A phenylalanine on a loop of the bacterial transcriptional regulator MraZ marked one edge of the target site, beside a hydrophobic surface bordered by charged residues. The starting design was a 63-residue minibinder that met this surface with two helices.

Target sequence: MALFLSTTINKLDKKGRISLPANFRAVLNDKQAQSIVLFKSPVHECLEGFDPIFVEEISGRLDDGFDMFSTEQDDLATALFGEAVQLSLDETGRMVLPELLVSHAGLDGEAAFIGLGKKFQIWNPEKLQERRNSARSNVKSKGLTLPVQRERGGND

Starting binder sequence: SPDAGLSPEERRRRRLERQVEEAIREVRRRWREMKRRGDDDPEARKAFTLAAWNLLNLLLELS

Predicted structure:
């Protein structure tokens, strides 16, 4: 199974246009998908990204695990999916981030894409670095900073 | 042992399935608390959302 891996920083223009990293697009292509689904993280000031095949599968499992016509299921679906957005990629792998998502993650001019295997996240690069520094302080023997990649974006 | 005779992959899947069932129960508990406090209580709603998010991530691990 193809996985979202590595960290890439791409430019974000003033209209919210940004390229999905080439290796993340390869994961989507392996699944025959031309879009991603983004959630506002309830834990961090970041966006959580998934392929749409996974989101469809999870929606089905939630229907099976709860009474699909109950107020409980309605509230669950609203809490998870009510502010989620599905974004299509253009022919060059660019997408347009809605302002609400840009604001939630505090994105300004750049965004860091971090692969986490079956999902990815989008962060303000400075906030991602702060999170990494905090994690390092809990493990003193790990001082290495992971290299990041910068793509030549199609953003004009 | 309820997992006796299972492969390591089957044991992992069974453990995750048990965690999913526990997460579903937590979602229900937080939902009832949110309803008891009123739908607009921000703290209760956040706790429900976090429980729902935890369930989503466990389901990701099963996929």
């Amino acid at each position: 199974m193809a996985l979202f891996l590595s960290t890439t920083i791409n430019k974000l223009d003033k209209k919210g246009r940004i390229s999905l990293p080439a290796n993340f697009r390869a994961v989507l292509n392996d699944k025959q998908a031309q879009s991603i689904v983004l959630f506002k993280s309830p834990v961090h000031e970041c966006l959580e990204g998934f392929d749409p095949i996974f989101v469809e599968e999870i929606s089905g499992r939630l229907d099976d695990g709860f009474d699909m016509f109950s107020t409980e299921q309605d509230d669950l679906a609203t809490a998870l999916f009510g502010e989620a957005v599905q974004l299509s990629l253009d022919e060059t792998g660019r997408m347009v981030l809605p302002e609400l998502l840009v604001s939630h993650a505090g994105l300004d001019g750049e965004a860091a894409f971090i692969g986490l295997g079956k999902k990815f996240q989008i962060w303000n690069p400075e906030k991602l670095q702060e999170r990494r520094n905090s994690a390092r302080s809990n493990v003193k023997s790990k001082g290495l900073t992971l290299p990041v990649q910068r793509e030549r974006g199609g953003n004009d | 042992s309820p997992d006796a005779g299972l492969s390591p992959e089957e044991r992992r899947r069974r453990r995750l399935e048990r965690q999913v069932e526990e997460a579903i129960r937590e979602v229900r508990r937080r939902w009832r608390e949110m309803k008891r406090r009123g739908d607009d209580d921000p703290e209760a709603r956040k706790a429900f959302t976090l429980a729902a998010w935890n369930l989503l991530n466990l389901l990701l691990e099963l996929s």

All structures and binding outcomes here came from computation, and none from experiment. Each variant carried binder mutations and was compared with the baseline, the best design up to that point.

Variant 1 combined p.Leu55Met and p.Leu60Ile. Leu55 had touched target Leu62 and Phe66, while Leu60 had met target Phe54, Lys118 and Lys119. The variant ranked worse. Met55 added target Leu76, but Ile60 touched only target Phe50 and Phe54, and the backbone hydrogen bonds from binder positions 60 and 61 to target Lys118 disappeared. Isoleucine branches close to the backbone and may have unsettled the helix end.

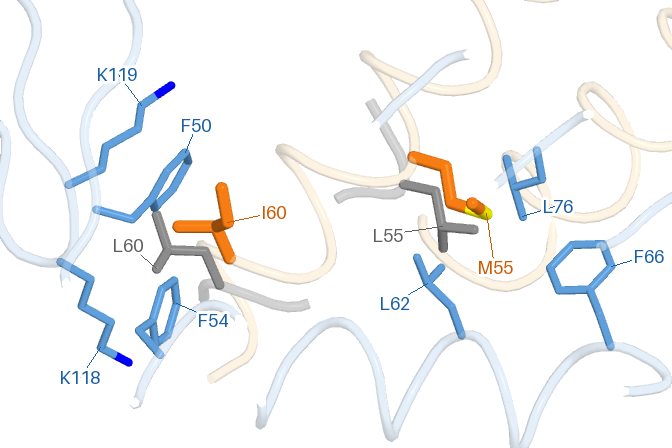
Mutations p.Leu60Ile and p.Leu55Met near target Phe54, Phe66 and Lys118, with old side chains gray, new ones orange and target residues blue. In every panel, a dashed line is a polar contact in that particular model; the discussion ignores those that don't recur across predictions.

Variant 2 carried p.Ala52Lys and p.Leu60Met. Ala52 had rested on target Leu80, and Leu60 beside target Phe54 and Lys118. Predicted binding was much weaker. No reliable binding arrangement emerged, possibly because a long, charged lysine could not fit against that hydrophobic surface.

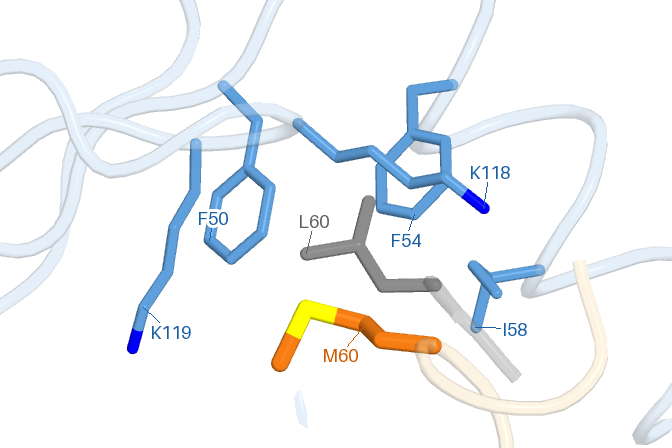
Mutation p.Leu60Met with target Phe50, Phe54, Ile58, Lys118 and Lys119.

In variant 3, p.Ala52Gly removed the methyl group facing target Leu80, and p.Trp53Tyr replaced a ring lying against target Phe39, Pro42, Glu48 and Phe50. The pair was computed to be unfavorable. Gly52 only grazed the surface. Tyr53 hydrogen-bonded to target Glu48 and Lys119 but left both phenylalanines, suggesting that polar contacts did not repay the lost packing.

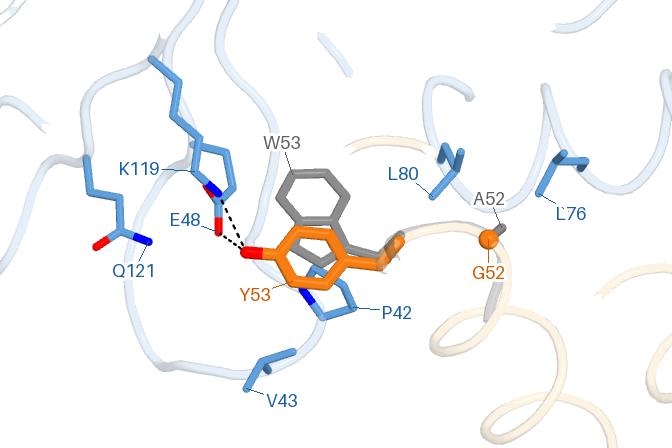
Mutations p.Trp53Tyr and p.Ala52Gly with target Pro42, Glu48, Leu80 and Lys119.

Variant 4 introduced p.Val27Tyr and p.Leu62Asp. Val27 had touched the target's loop phenylalanine, Phe66, and binder Leu62 had brushed target Arg61. It ranked far worse. Asp62 formed a salt bridge with that arginine and Tyr27 turned to target Glu72 and Leu76, but binder positions 24, 27 and 55 all lost target Phe66. The bulky tyrosine probably disrupted this cluster.

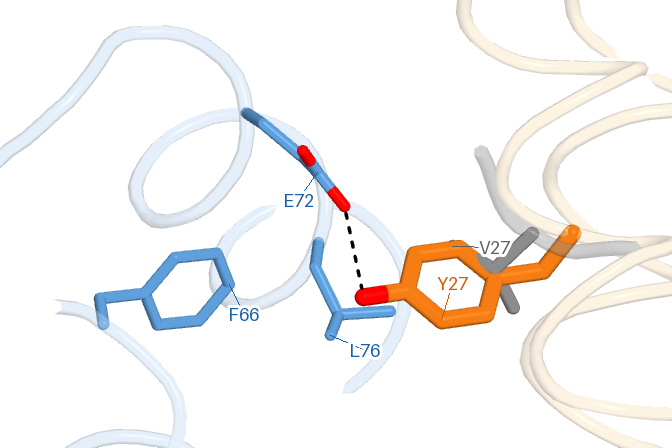
Mutation p.Val27Tyr beside target Phe66, Glu72 and Leu76.

Variant 5 paired p.Arg28Leu with p.Glu61Arg. Arg28 had formed a salt bridge with target Glu72, and Glu61 a backbone hydrogen bond with target Lys118. The mutations were predicted to diminish binding sharply. The binder shifted, with Leu28 against target Phe69 and Glu72 and Arg61 lacking a stable partner. Binder Val27 and Trp31 also lost contacts, so the displacement may have mattered more than either original bond.

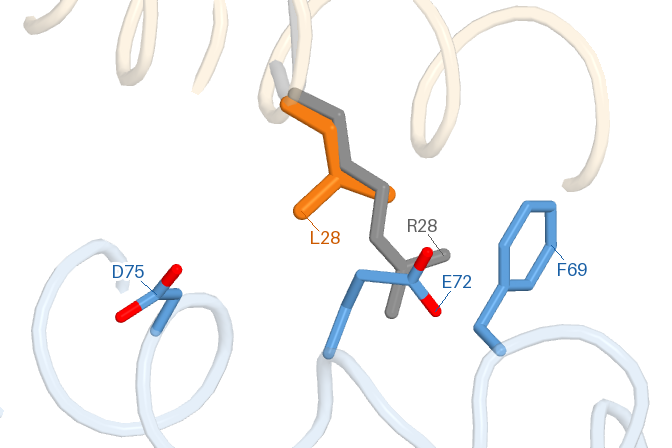
Mutation p.Arg28Leu with target Phe69, Glu72 and Asp75, the old binder overlaid on the new pose.

Variant 6 made p.Ile24Leu, opposite target Phe66, and p.Trp53Met, where the indole had spanned target Phe39, Pro42, Glu48 and Phe50. The result was computed to be strongly unfavorable. Leu24 kept its partner, although binder Val27 and Leu55 lost it, and Met53 reached only target Phe39 and Pro42. A flexible chain probably could not replace the broad ring.

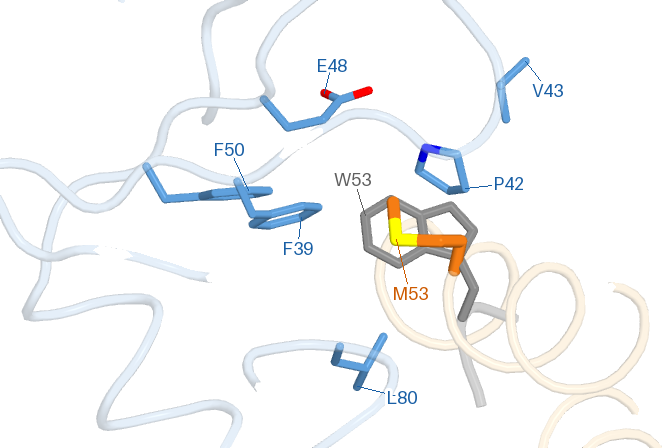
Mutation p.Trp53Met among target Phe39, Pro42, Glu48 and Phe50.

Variant 7 contained p.Leu50Ile and p.Leu59Met. Leu50 had touched target Pro42, and Leu59 had lain against target Ile58, Arg61 and Leu62. Predicted binding was essentially unchanged, and neither mutation was kept. Ile50 moved to target Val43, while Met59 retained its neighbors and added a backbone hydrogen bond to target Arg61. Similar hydrophobic residues seemed acceptable at both positions.

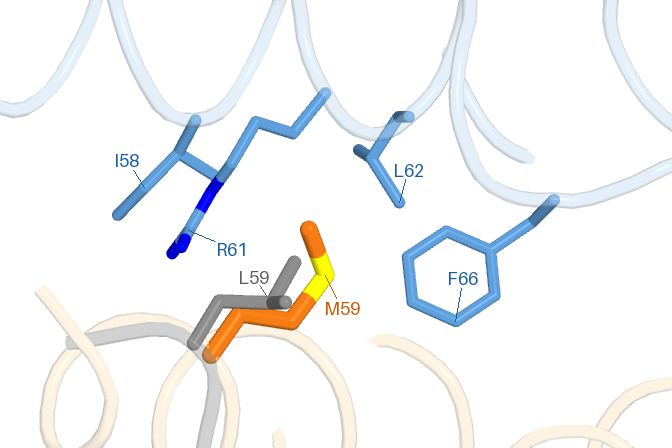
Mutation p.Leu59Met with target Ile58, Arg61, Leu62 and Phe66.

Variant 8 brought together p.Phe48Leu and p.Ala52Leu. Phe48 had covered target Asp75, Leu76 and Ala79, next to Ala52 on target Leu80. It ranked far worse than the baseline. Leu48 held only target Leu76, whereas Leu52 spread across target Leu76, Ala79 and Leu80. Contacts were lost farther along the binder helix, suggesting that the redistributed bulk changed how it sat.

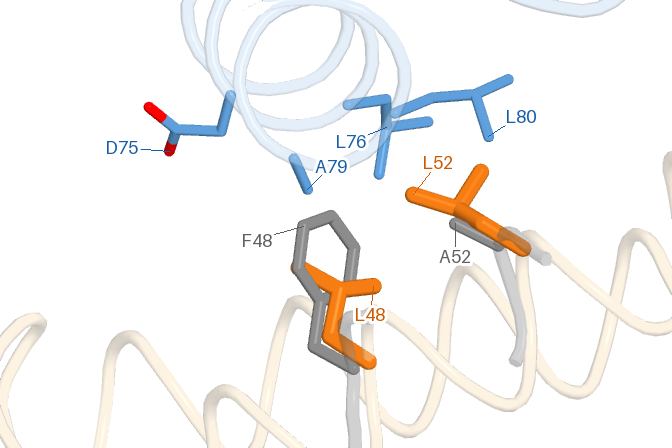
Mutations p.Phe48Leu and p.Ala52Leu facing target Asp75, Leu76, Ala79 and Leu80.

In variant 9, p.Phe48Trp enlarged the ring on target Asp75, Leu76 and Ala79, and p.Leu62Trp replaced a leucine that scarcely reached target Arg61. Much weaker binding was predicted. Both tryptophans kept the earlier contacts, which therefore did not explain the result.

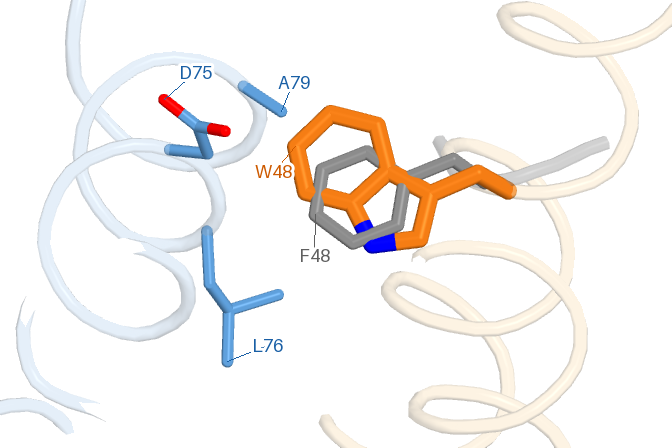
Mutation p.Phe48Trp with target Asp75, Leu76 and Ala79.

Variant 10 carried p.Met34Asn and p.Phe48Val. Met34 had lightly touched target Asp75, part of the patch beneath binder Phe48. The combination was predicted to diminish binding greatly. Asn34 made no lasting contact and Val48 only skimmed target Ala79, so valine was probably too short to bridge the gap.

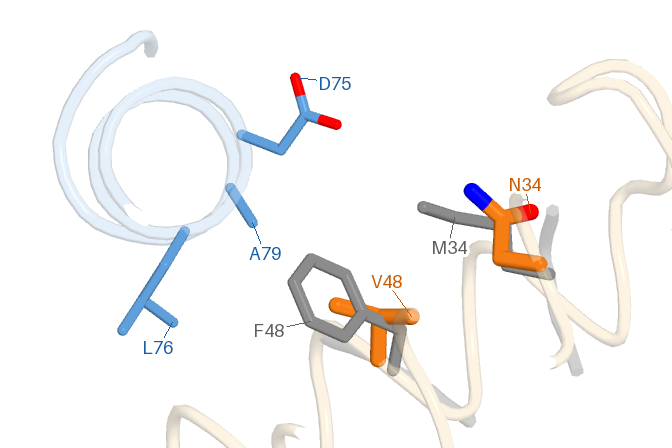
Mutations p.Phe48Val and p.Met34Asn near target Asp75, Leu76 and Ala79.

Variant 11 joined p.Arg28Leu, at the salt bridge to target Glu72, with p.Leu59Ala, at the contact with target Ile58, Arg61 and Leu62. It was computed to be highly unfavorable. The binder could not be placed with confidence. Lost hydrophobic bulk at position 59 was a plausible cause, though Leu28 may also have contributed.

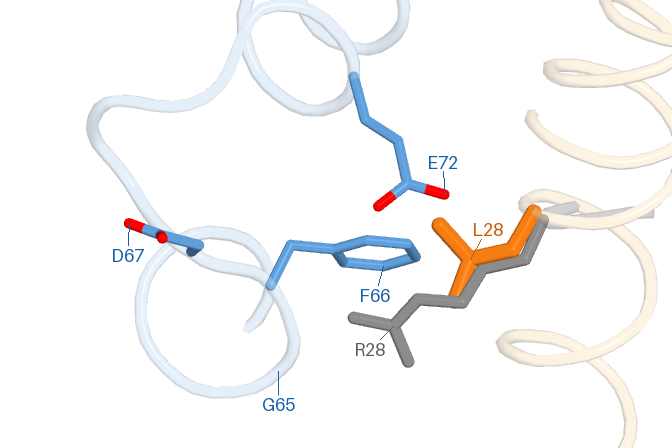
Mutation p.Arg28Leu with target Gly65, Phe66, Asp67 and Glu72, the variant overlaid on the earlier design's pose.

Variant 12 introduced p.Leu56Phe and p.Asn57Met. Leu56 had sat among target Phe50, Phe54, Ile58 and Leu80, and Asn57 had hydrogen-bonded to target Lys119. The pair was predicted to boost binding, and this variant became the baseline. Phe56 gave up target Phe54 but gained Phe39 and Phe81, while Met57 lay against target Phe50 and Lys119. Fuller packing of this aromatic pocket probably helped, although neither mutation was tested alone.

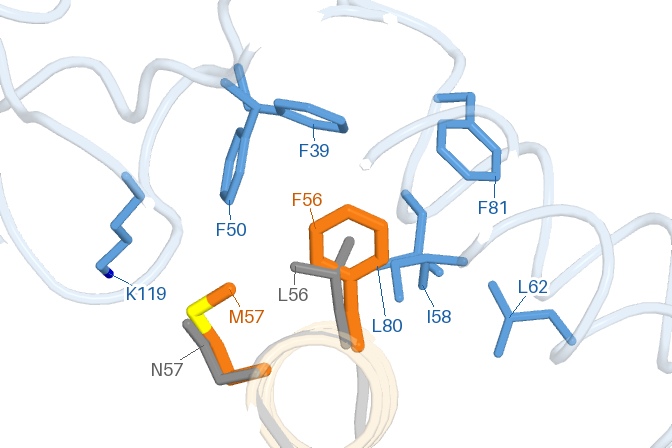
Mutations p.Leu56Phe and p.Asn57Met among target Phe39, Phe50, Phe81 and Lys119.

Variant 13 made p.Trp31Lys and p.Met34Lys. Trp31 had covered target Thr71, Glu72 and Asp75 and hydrogen-bonded to the aspartate, which Met34 also touched. Predicted binding was weaker. Both lysines formed salt bridges with target Asp75, but binder Lys35 lost its own. The new charges may simply have competed for one carboxylate while sacrificing the ring's packing.

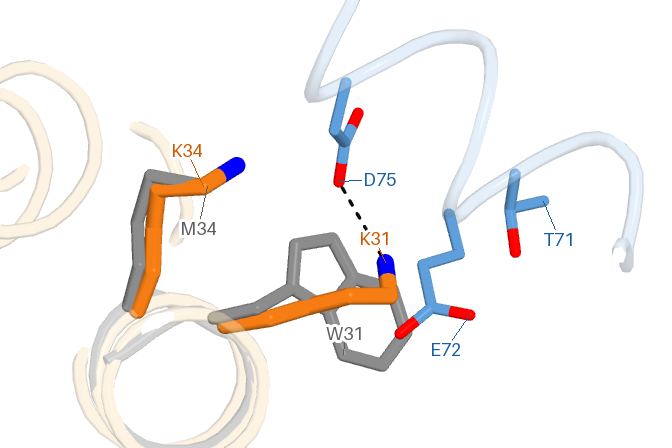
Mutations p.Trp31Lys and p.Met34Lys beside target Thr71, Glu72 and Asp75.

In variant 14, p.Phe56Met replaced the ring in the aromatic pocket, and p.Glu61Arg changed a residue whose backbone bonded to target Lys118. It ranked about level with the baseline, which was retained. Met56 kept all its pocket partners except target Phe81, and Arg61 made only slight contact with target Lys118. Methionine apparently filled the pocket adequately.

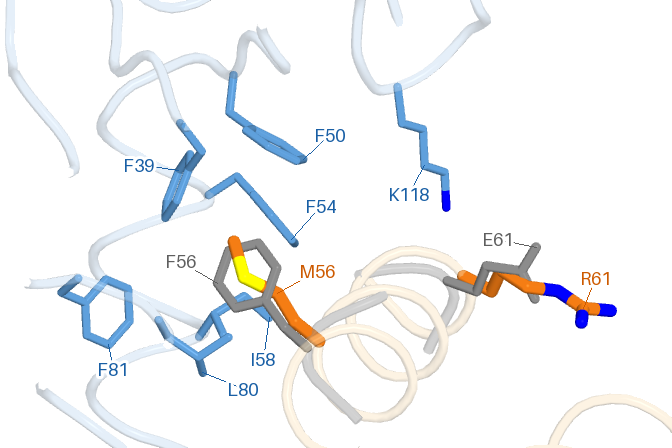
Mutations p.Phe56Met and p.Glu61Arg with target Phe39, Phe50, Phe81 and Lys118.

Variant 15 combined p.Ala52Tyr, facing target Leu80, with p.Trp53Val, at the ring over target Phe39, Pro42, Glu48 and Phe50. This design ranked far worse. No dependable model of the complex was obtained. Crowding at position 52 and lost coverage at position 53 were both possible causes.

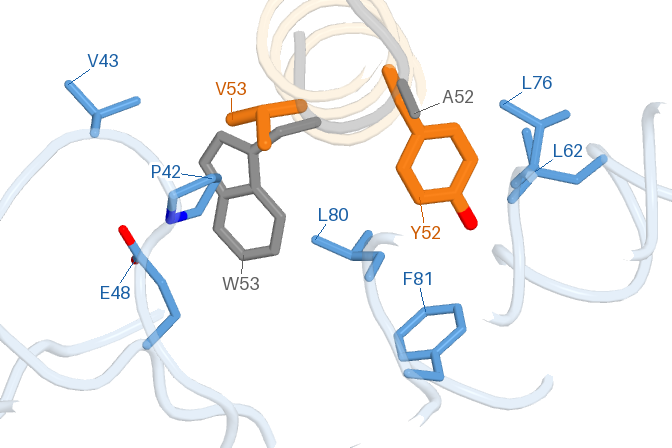
Mutations p.Trp53Val and p.Ala52Tyr with target Pro42, Glu48, Leu76 and Leu80.

Variant 16 carried p.Arg28Ala and p.Leu60Ala. In the baseline, Arg28 had engaged target Gly65, Phe66 and Glu72, and Leu60 had met target Phe50, Phe54 and Lys118. The pair was computed to be roughly neutral and was not adopted. Ala28 hardly reached the target, Ala60 touched target Phe54 and Ile58, and binder Ser63 gained target Phe54 and Arg61. Neither long side chain appeared essential, though the new terminal contacts may have compensated.

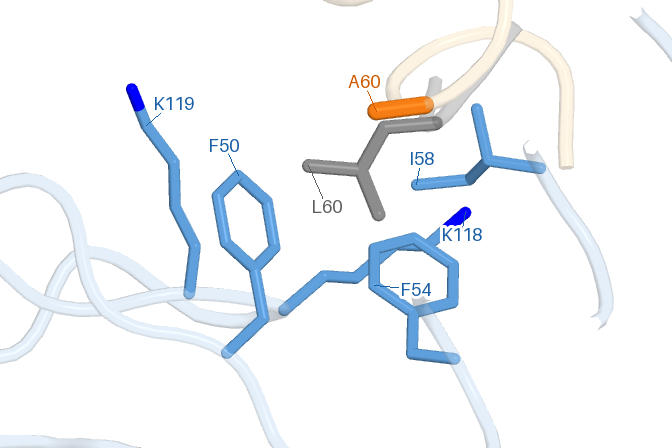
Mutation p.Leu60Ala near target Phe50, Phe54, Ile58 and Lys118.

Variant 17 paired p.Leu59Tyr with p.Ser63Leu. Leu59 had contacted target Ile58, Arg61 and Leu62, and the terminal Ser63 had made a backbone hydrogen bond to target Lys118. Predicted binding was stronger, so both mutations entered the baseline. Tyr59 kept the same partners, Leu63 settled on target Phe54, Glu57 and Ile58, and binder Leu60 also gained that isoleucine. Together, the mutations probably extended the packing along this target helix.

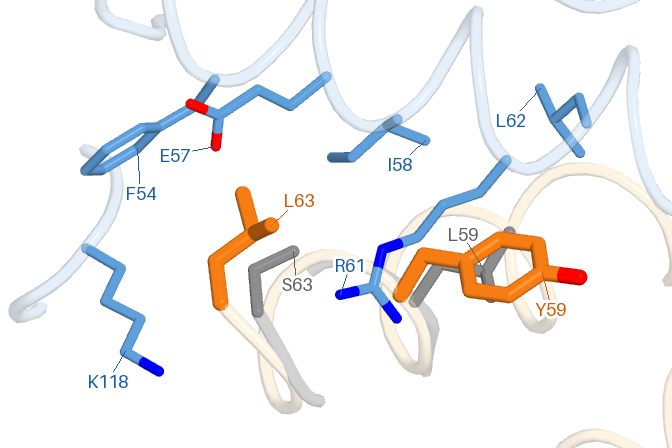
Mutations p.Ser63Leu and p.Leu59Tyr along target Phe54, Glu57, Ile58, Arg61 and Leu62.

Variant 18 contained p.Leu50Ser and p.Leu60Pro. Leu50 had rested on target Pro42, and Leu60 on target Phe50, Phe54, Ile58, Lys118 and Lys119. The mutations were predicted to diminish binding substantially. Ser50 had no persistent partner, Pro60 kept only the phenylalanines, and the backbone hydrogen bonds to target Lys118 vanished. Proline probably distorted the helix end.

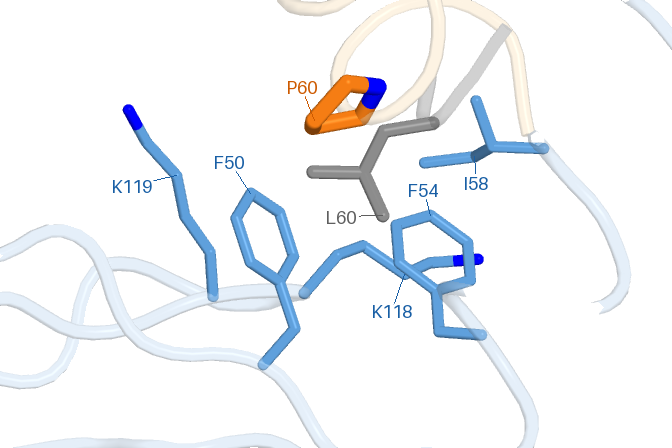
Mutation p.Leu60Pro with target Phe50, Phe54, Ile58, Lys118 and Lys119.

Variant 19 introduced p.Lys35Arg and p.Leu55Lys. Lys35 had formed a salt bridge with target Asp75, and Leu55 had nestled against target Leu62 and Phe66. The variant ranked worse and was set aside. Arg35 preserved the bridge, while Lys55 hydrogen-bonded to the target backbone at Leu62 and Asp64 but lost Phe66. A charge seemed poorly suited to that hydrophobic cluster.

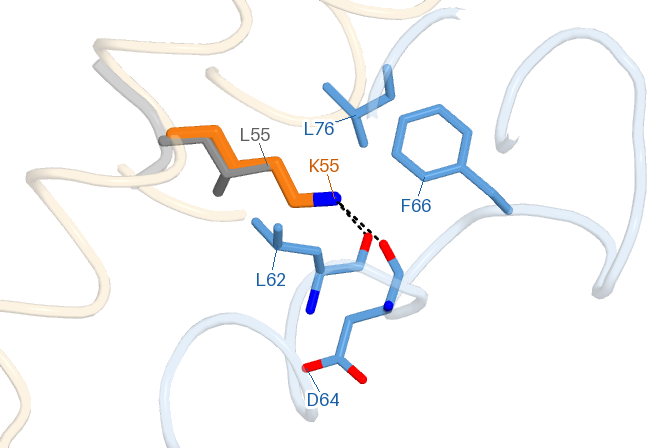
Mutation p.Leu55Lys among target Leu62, Asp64, Phe66 and Leu76.

The best design overall was variant 17, which carried p.Leu56Phe, p.Asn57Met, p.Leu59Tyr and p.Ser63Leu. It ranked far better than the start, and its interface was predicted with confidence.

Final binder sequence: SPDAGLSPEERRRRRLERQVEEAIREVRRRWREMKRRGDDDPEARKAFTLAAWNLFMLYLELL

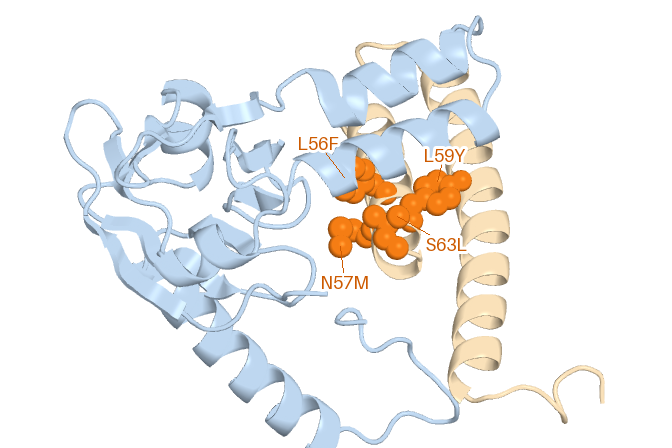
The whole final complex, with the target pale blue, the binder pale orange and side chains that differ from the start as orange spheres.

The predictions favored a continuous hydrophobic face on the binder's second helix. Its core comprised Phe48 over target Leu76 and Ala79, a small Ala52 against target Leu80, a broad Trp53 across target Phe39, Pro42 and Phe50, and phenylalanine or methionine at position 56 in the aromatic pocket, accompanied by Met57. Binder Tyr59 and Leu63 together extended that face around target Ile58. At the edge, aliphatic binder residues 24, 27 and 55 enclosed target Phe66, while binder Trp31 and Lys35 offered a ring and a positive charge to target Asp75.

Because mutations came in pairs, the lessons for single positions remained inferences. The predictions disfavored designs that resized binder residues 48, 52 or 53, put bulk at 27 or charge at 55, placed leucine at 28, or introduced proline or isoleucine at 60, although alanines at 28 and 60 were tolerated together. They also repeatedly went against designs that gained salt bridges or hydrogen bonds at the expense of hydrophobic packing.